Target, a CENP-V/GFA domain-containing protein from leotiomyceta: MFESSCLCGANRISFEADSILKFSGSTNTNNLFVPLAGFEVLSGKLKTYTKSVESGNEMTSYFCDQCGSTLYRKTSLTDKAVAVMIGGIDGPEAIENGCPEHELFVRNRPSWMKPIEGSSQDHDHGLPEIKIPEAA

Starting minibinder: HHHHRRYKVISLVLYMLVRRGGGSGGELVLRAVPLNVVLPVEDDEETQEYIDELAKMIAIMHFPDPDTPKIARELARTLKRIHKSQ

Backbone model:
Amino acid sequence: MFESSCLCGANRISFEADSILKFSGSTNTNNLFVPLAGFEVLSGKLKTYTKSVESGNEMTSYFCDQCGSTLYRKTSLTDKAVAVMIGGIDGPEAIENGCPEHELFVRNRPSWMKPIEGSSQDHDHGLPEIKIPEAA
Amino acid sequence: HHHHRRYKVISLVLYMLVRRGGGSGGELVLRAVPLNVVLPVEDDEETQEYIDELAKMIAIMHFPDPDTPKIARELARTLKRIHKSQ
Repeated sequence: MFESSCLCGANRISFEADSILKFSGSTNTNNLFVPLAGFEVLSGKLKTYTKSVESGNEMTSYFCDQCGSTLYRKTSLTDKAVAVMIGGIDGPEAIENGCPEHELFVRNRPSWMKPIEGSSQDHDHGLPEIKIPEAA
Repeated sequence: HHHHRRYKVISLVLYMLVRRGGGSGGELVLRAVPLNVVLPVEDDEETQEYIDELAKMIAIMHFPDPDTPKIARELARTLKRIHKSQ
């Protein structure tokens, strides 16, 4: 069980995880996708902003009206998960321990970027044994 | 009623081409998208269904609509493979 708050502290949420600081390669975004089961708004009142997307789905951001911090987002597509907006990762130990475990869609990685050492490389094409399931 | 479900965080980087501005006229931009996902440790039907829904959410939040269903299916398959290897 972990807790997060907006910048001013007026709003607080809780969610299930074993750790929240595994990767810090992105400076301004740290999305943690958590189960809705066990997710709670502990205190405060959040405002919402809902954006429509082309497929008829909606994405709703929940933010603090005092400081403007976004705490989490939900989509109309599912009620099983929440995207929690975690601030920047502090401390060199968190950065060092947050090395990505898996790289996906590596066909798009530029040739000048080396694979992350120790990570798995997932290819979405060119592997003979990969078969796309017929209309699921 | 689940008081003590165990969870694990899996850290990923997706290398995606994203069309800026939408449509066929937009410039393609490469994004390395870091994601942290929390999965139950158990490998049961509920977890498999959760992974399917999670992949759809990730896809719609980050990628253009025409590719969303394909990306969601591929991501779900990959997450399930990673989950089993843990």

No binding was measured; all structures and outcomes described here were computed predictions.

## Mutant 1: Y15F and M57F

The binder carrying Y15F and M57F was predicted to match the running best, then the starting design, and was not retained. In the binder's first strand, Phe15 lost the tyrosine's hydrogen bond to target Glu103 and exchanged contact with Val106 for Met113. In the first helix, Phe57 occupied the methionine's site against target Phe33, Ala81, Val82 and Ala83, suggesting room for either hydrophobic side chain.

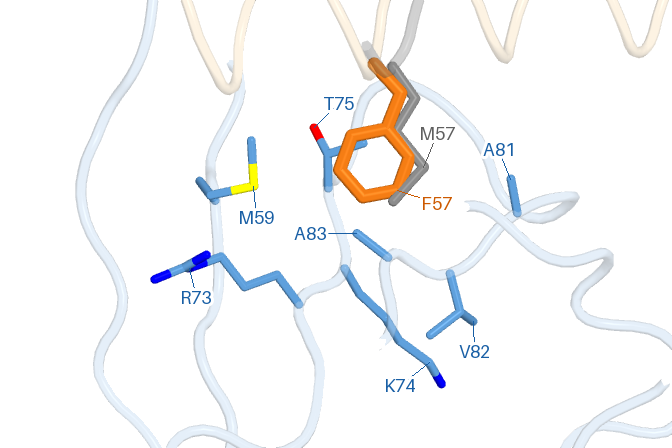
M57F near target Met59, Thr75 and Ala83, with the old side chain gray, the new one orange and target residues blue. In every panel, a dashed line is a polar contact in that particular model; some don't hold up in repeat predictions, and the text doesn't count them.

## Mutant 2: L14F and Y15W

Predicted binding strength for the L14F/Y15W mutant was level with the running best, which stayed in place. Binder Phe14 lay against target Leu104 and Phe105, as leucine had. Binder Trp15 kept the hydrogen bond to target Glu103 and reached Pro110 and Met113, but the added bulk brought no evident benefit.

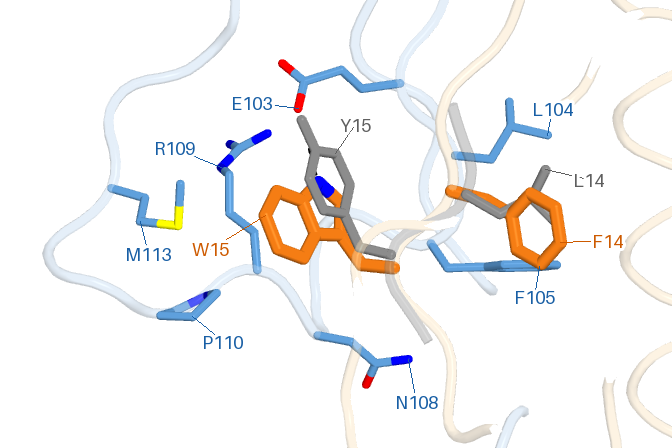
L14F and Y15W with target Glu103, Leu104, Phe105, Pro110 and Met113.

## Mutant 3: Q86E

The prediction classified Q86E as affinity-neutral, and it was not kept. The binder's C-terminal glutamine had only grazed target His102. Glutamate formed a hydrogen bond to that histidine but sat near target Glu101, where charge repulsion may have offset the gain.

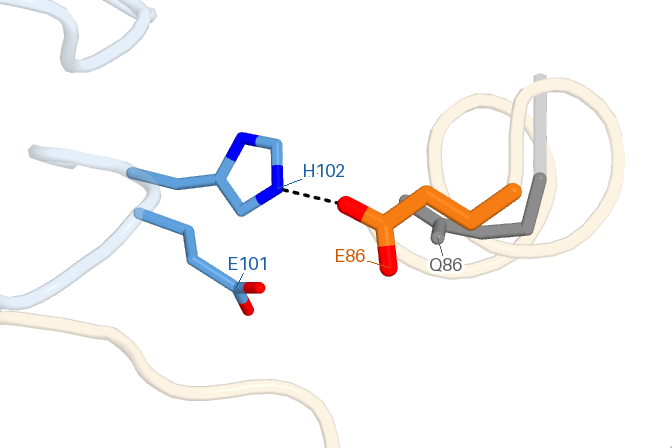
Q86E with target Glu101 and His102.

## Mutant 4: S11Y and L17H

The S11Y/L17H mutant was expected to bind about as well as the running best and was set aside. In the first strand, Tyr11 traded the serine's side-chain hydrogen bonds to target Cys99 and Glu101 for one to Ser19 and packing against Leu21 and Phe23. Its backbone pairing persisted, which may explain the tolerance. Binder His17 lost the leucine's contact with target Asn108.

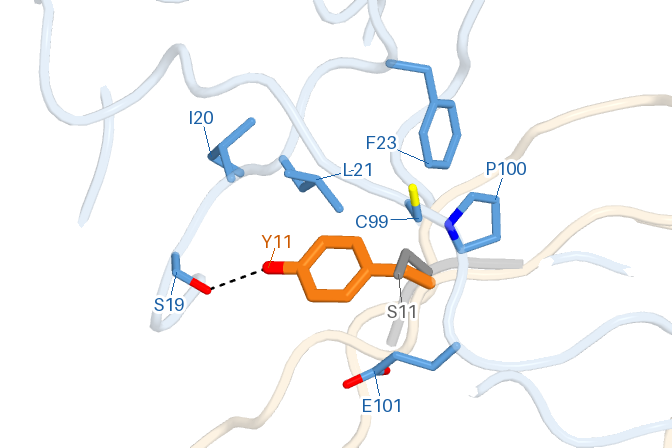
S11Y with target Ser19, Leu21, Phe23, Cys99 and Glu101.

## Mutant 5: L12V and K56E

The binder carrying L12V and K56E matched the running best in predicted binding and did not replace it. The shorter Val12 still reached target His102 and Leu104 from the first strand. In the first helix, Glu56 rested on target Leu77, which lysine had scarcely met, and binder Glu53 gained a salt bridge to target Lys80.

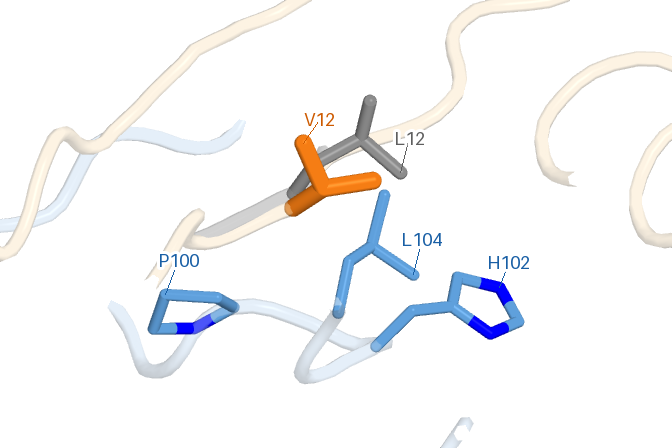
L12V with target Pro100, His102 and Leu104.

## Mutant 6: Y15F

Computed binding strength for Y15F alone was level with the running best, so tyrosine remained. Removing the hydroxyl eliminated the hydrogen bond to target Glu103, while ring packing and backbone bonds to target Leu104 and Asn108 survived. The hydroxyl therefore appeared dispensable.

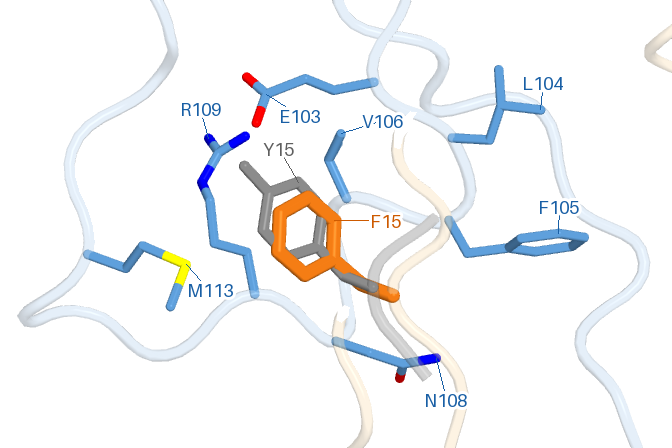
Y15F with target Glu103, Leu104, Asn108 and Arg109.

## Mutant 7: N36P

N36P was classified as neutral for predicted affinity and was not carried forward. Proline has no backbone amide hydrogen, and this second-strand position lost its pairing with target Asn31, along with the asparagine's hydrogen bond to Asn30. It stayed paired with target Phe33 and gained packing against Phe23, possibly in compensation.

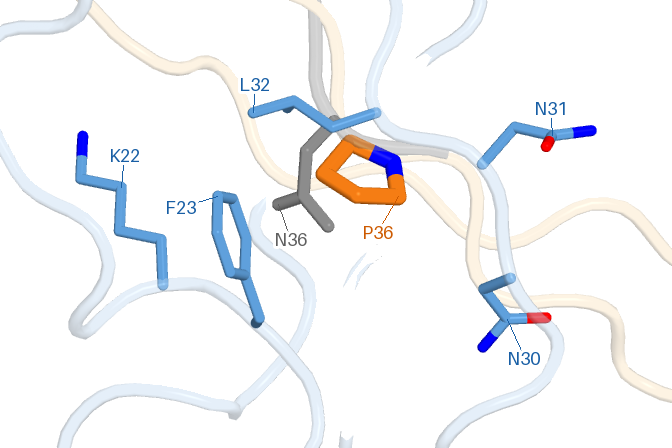
N36P with target Phe23, Asn30, Asn31 and Leu32.

## Mutant 8: Y15F and I58V

The Y15F/I58V mutant was predicted to bind about as well as the running best, which was unchanged. Binder Phe15 again lacked the hydrogen bond to target Glu103. In the first helix, Val58 preserved the isoleucine's hydrophobic contact with target Phe33 despite being a carbon smaller.

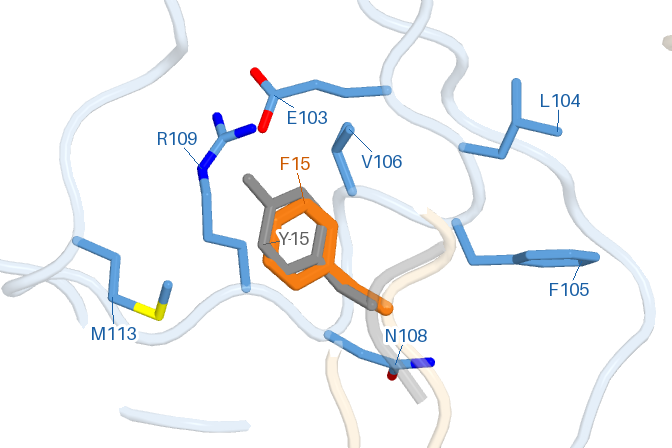
Y15F with target Glu103, Asn108, Arg109 and Met113.

## Mutant 9: V9I and P34T

The binder carrying V9I and P34T equalled the running best in modelled binding, and neither mutation was kept. In the first strand, Ile9 lay against target Leu21 and lost the valine's backbone hydrogen bonds to Asp18 and Lys22. In the second, Thr34 met target Ser24 and Thr27 in place of Ser26. The contacts did not show why the lost bonds cost so little.

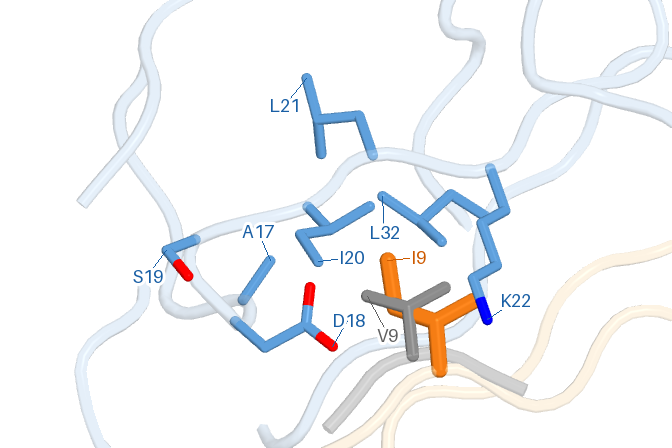
V9I with target Asp18, Ser19, Leu21 and Lys22.

## Mutant 10: L54I and R77Y

Predicted binding strength for L54I/R77Y was similar to that of the running best, and the pair was dropped. Binder Ile54 kept the leucine's contact with target Phe33 and added Ala81. In the second helix, Tyr77 reached target His125, whereas arginine had had no stable partner. Losses elsewhere, including binder Val37 against target Phe33, may have balanced these additions.

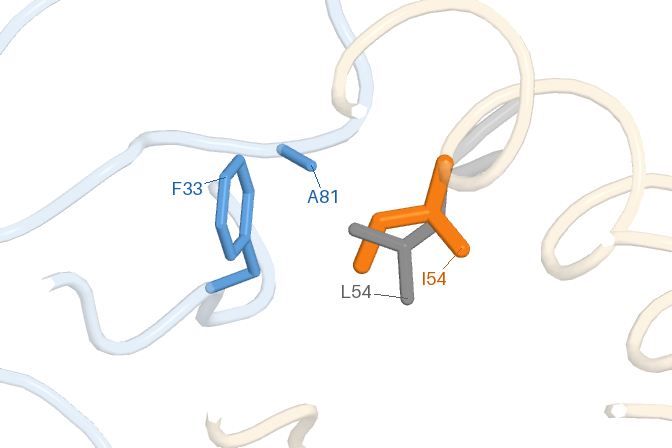
L54I with target Phe33 and Ala81.

## Mutant 11: I58N and I60V

The prediction classified I58N/I60V as affinity-reducing, and it was discarded. In the first helix, Ile58 had lain against target Phe33, and Ile60 against target Val53, Asn57, Thr75 and Leu77. The mutant could not be placed reliably on the target, so its contacts were unknown. A polar amide beside the Phe33 ring was a plausible cause, although the shorter Val60 could also have contributed.

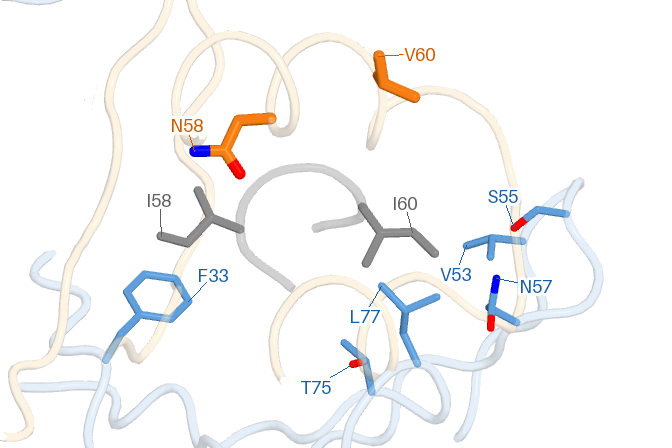
I58N and I60V laid onto the earlier design's pose, with target Phe33, Val53, Thr75 and Leu77.

## Mutant 12: H62F and T78A

The H62F/T78A mutant was expected to bind more avidly than the running best and replaced it. In the first helix, His62 had only brushed target Asn31 and Phe33, whereas Phe62 packed against both, plausibly extending the hydrophobic cluster there. In the second helix, Ala78 kept contact with target Leu104 but lost Asp122. Elsewhere, binder Arg19 gained backbone pairing with target Ile132, and binder Glu74 engaged target His125. Neither mutation was tested alone, so the credit could not be divided.

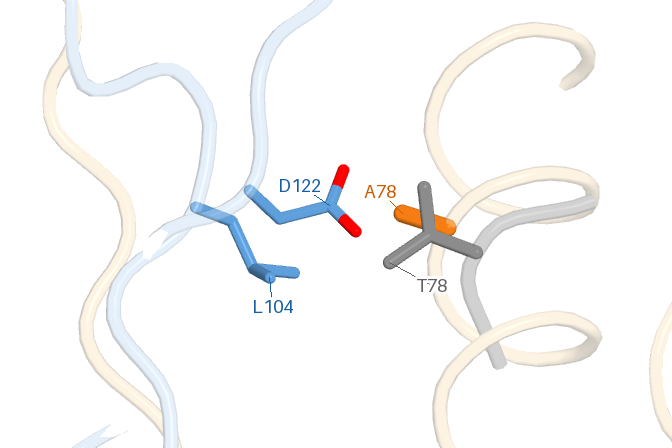
T78A with target Leu104 and Asp122.

## Mutant 13: P66A and R81H

The binder carrying P66A and R81H was predicted to match the new running best and was not retained. In a binder loop, Ala66 met target Ile130, where proline had lightly touched Glu54. In the second helix, His81 lost the arginine's salt bridge to target Asp122 and hydrogen bond to the His123 backbone. Binder Arg77 took over both, which may have masked the loss.

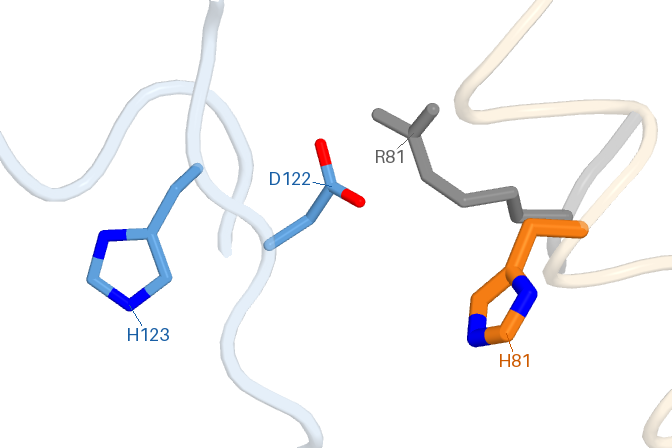
R81H with target Asp122 and His123.

## Mutant 14: N36Q and I71T

Computed binding strength for N36Q/I71T was higher than for the running best, and both mutations were carried forward. Binder Gln36 preserved the strand pairing with target Asn31 and Phe33, while its longer side chain added a hydrogen bond to the backbone of target Leu21. In the second helix, Thr71 gave up the isoleucine's contact with target Ile130 and only skimmed Phe105. Binder Met16 and Leu17 also lost contact with target Ile130. The new hydrogen bond offered a possible explanation, but its effect was not isolated.

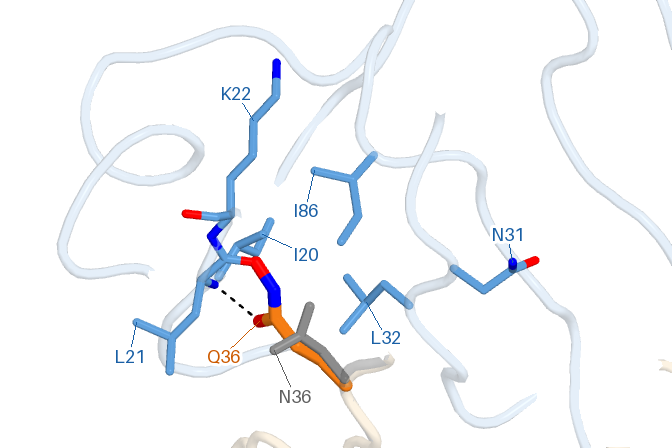
N36Q with target Leu21, Asn31 and Leu32.

## Mutant 15: Q36I and I58M

Q36I/I58M was classified as reducing predicted affinity and was rejected. Binder Ile36 maintained the strand pairing, but its nonpolar side chain could not hydrogen-bond to target Leu21. Binder Met58 contacted target Phe33 as isoleucine had. The contacts thus pointed toward position 36, although this pair alone could not establish that.

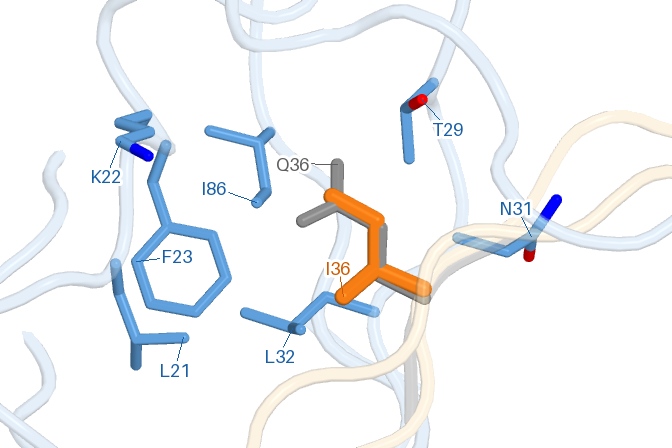
Q36I with target Leu21, Phe23, Asn31 and Leu32.

## Mutant 16: V37W and E74H

The V37W/E74H mutant was predicted to bind far less avidly than the running best and was discarded. In the second strand, Val37 had rested on target Phe33, whereas Trp37 made only marginal contact, perhaps because it was too bulky to fit. In the second helix, His74 lost the glutamate's salt bridge to target Arg107 and its packing against Phe105 and Asp124, meeting Leu127 instead. Either mutation, or both, could have caused the drop.

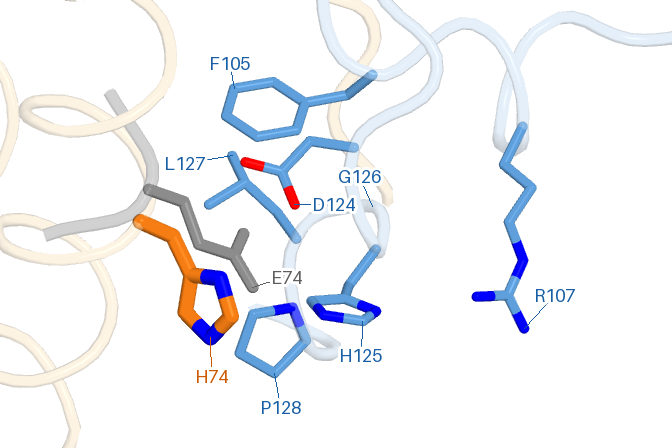
E74H with target Phe105, Arg107, Asp124 and Leu127.

## Mutant 17: V9T

The binder carrying V9T outperformed the running best in predicted binding and succeeded it. Threonine resembles valine in shape but carries a hydroxyl. Binder Thr9 kept the backbone bond to target Asp18 and the packing against Ser19, and added hydrogen bonds to Asp18 and the Ser19 backbone. A better match to this polar target loop probably explained the gain.

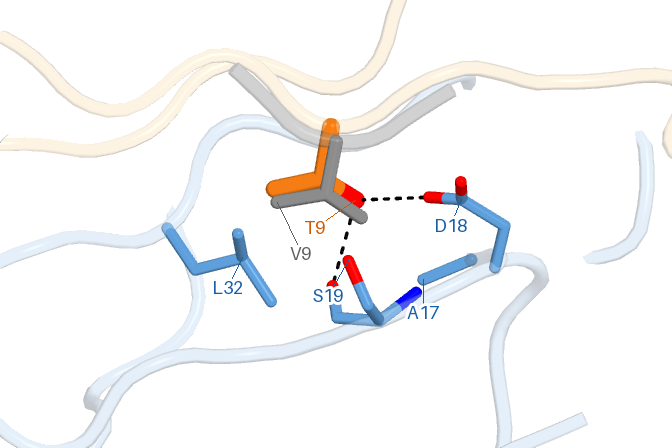
V9T with target Ala17, Asp18, Ser19 and Leu32.

## Mutant 18: I58M

Modelled binding strength for I58M alone was level with the running best, so isoleucine stayed. Both hydrophobic side chains lay against target Phe33. This tolerance suggested that Q36I had been the main liability in mutant 15.

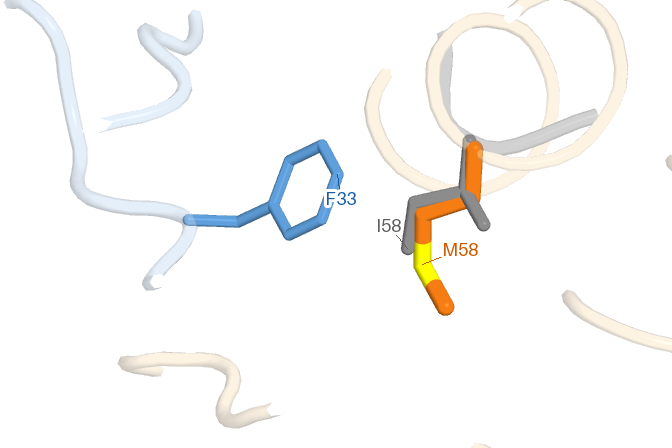
I58M with target Phe33.

## Mutant 19: E74Q

The prediction classified E74Q as affinity-neutral, and it was not adopted. Uncharged binder Gln74 lost the salt bridge to target Arg107 but still packed against Phe105. Loss of that bridge alone was therefore unlikely to explain mutant 16, leaving Trp37 or other effects of His74 as likelier causes.

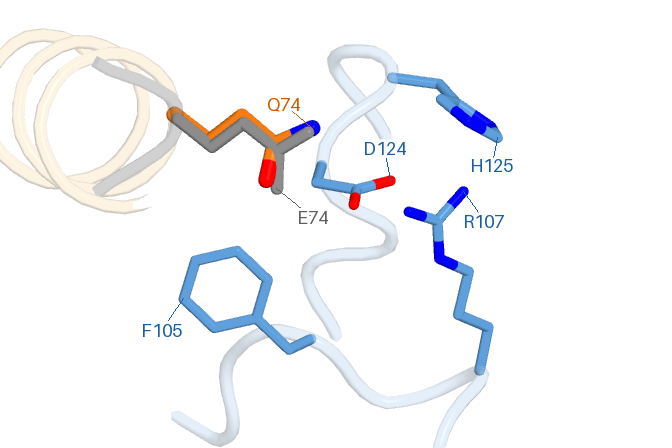
E74Q with target Phe105, Arg107, Asp124 and His125.

## Overall best design

Mutant 17 ranked highest, with far better predicted binding than the starting design. It carried V9T, N36Q, H62F, I71T and T78A.

Final sequence: HHHHRRYKTISLVLYMLVRRGGGSGGELVLRAVPLQVVLPVEDDEETQEYIDELAKMIAIMFFPDPDTPKTARELARALKRIHKSQ

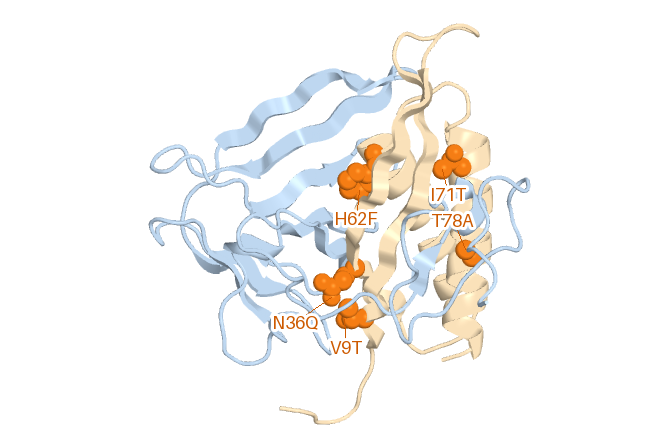
The final complex, with the target pale blue, the binder pale orange and side chains that differ from the start as orange spheres.

## What the predictions favored

The predictions favored a binder whose strands paired with the target's backbone: binder residues 11, 13 and 15 with target Glu101, His102 and Leu104, and binder residues 36 and 38 with target Asn31 and Phe33. Side chains along the first pairing were fairly permissive, with Ser or Tyr accepted at 11, hydrophobic residues at 12 and 14, and Tyr, Phe or Trp at 15.

Target Phe33 was the hydrophobic focus, surrounded by binder positions 35, 37, 54, 57, 58, 61 and 62. Nonpolar exchanges were tolerated at 54, 57 and 58, and Phe62 was favored together with Ala78. Beside the target loop from Asp18 to Leu21, the preferred binder side chains were neutral and able to form hydrogen bonds: Thr9 and, in combination with Thr71, Gln36.

The predictions argued against a polar residue at binder position 58, a nonpolar replacement for Gln36 and a very bulky residue at 37, although each was seen only alongside a second mutation (I60V, I58M and E74H, respectively). Overall, they favored well-fitted nonpolar packing around target Phe33, with hydrogen-bonding partners for the nearby loop.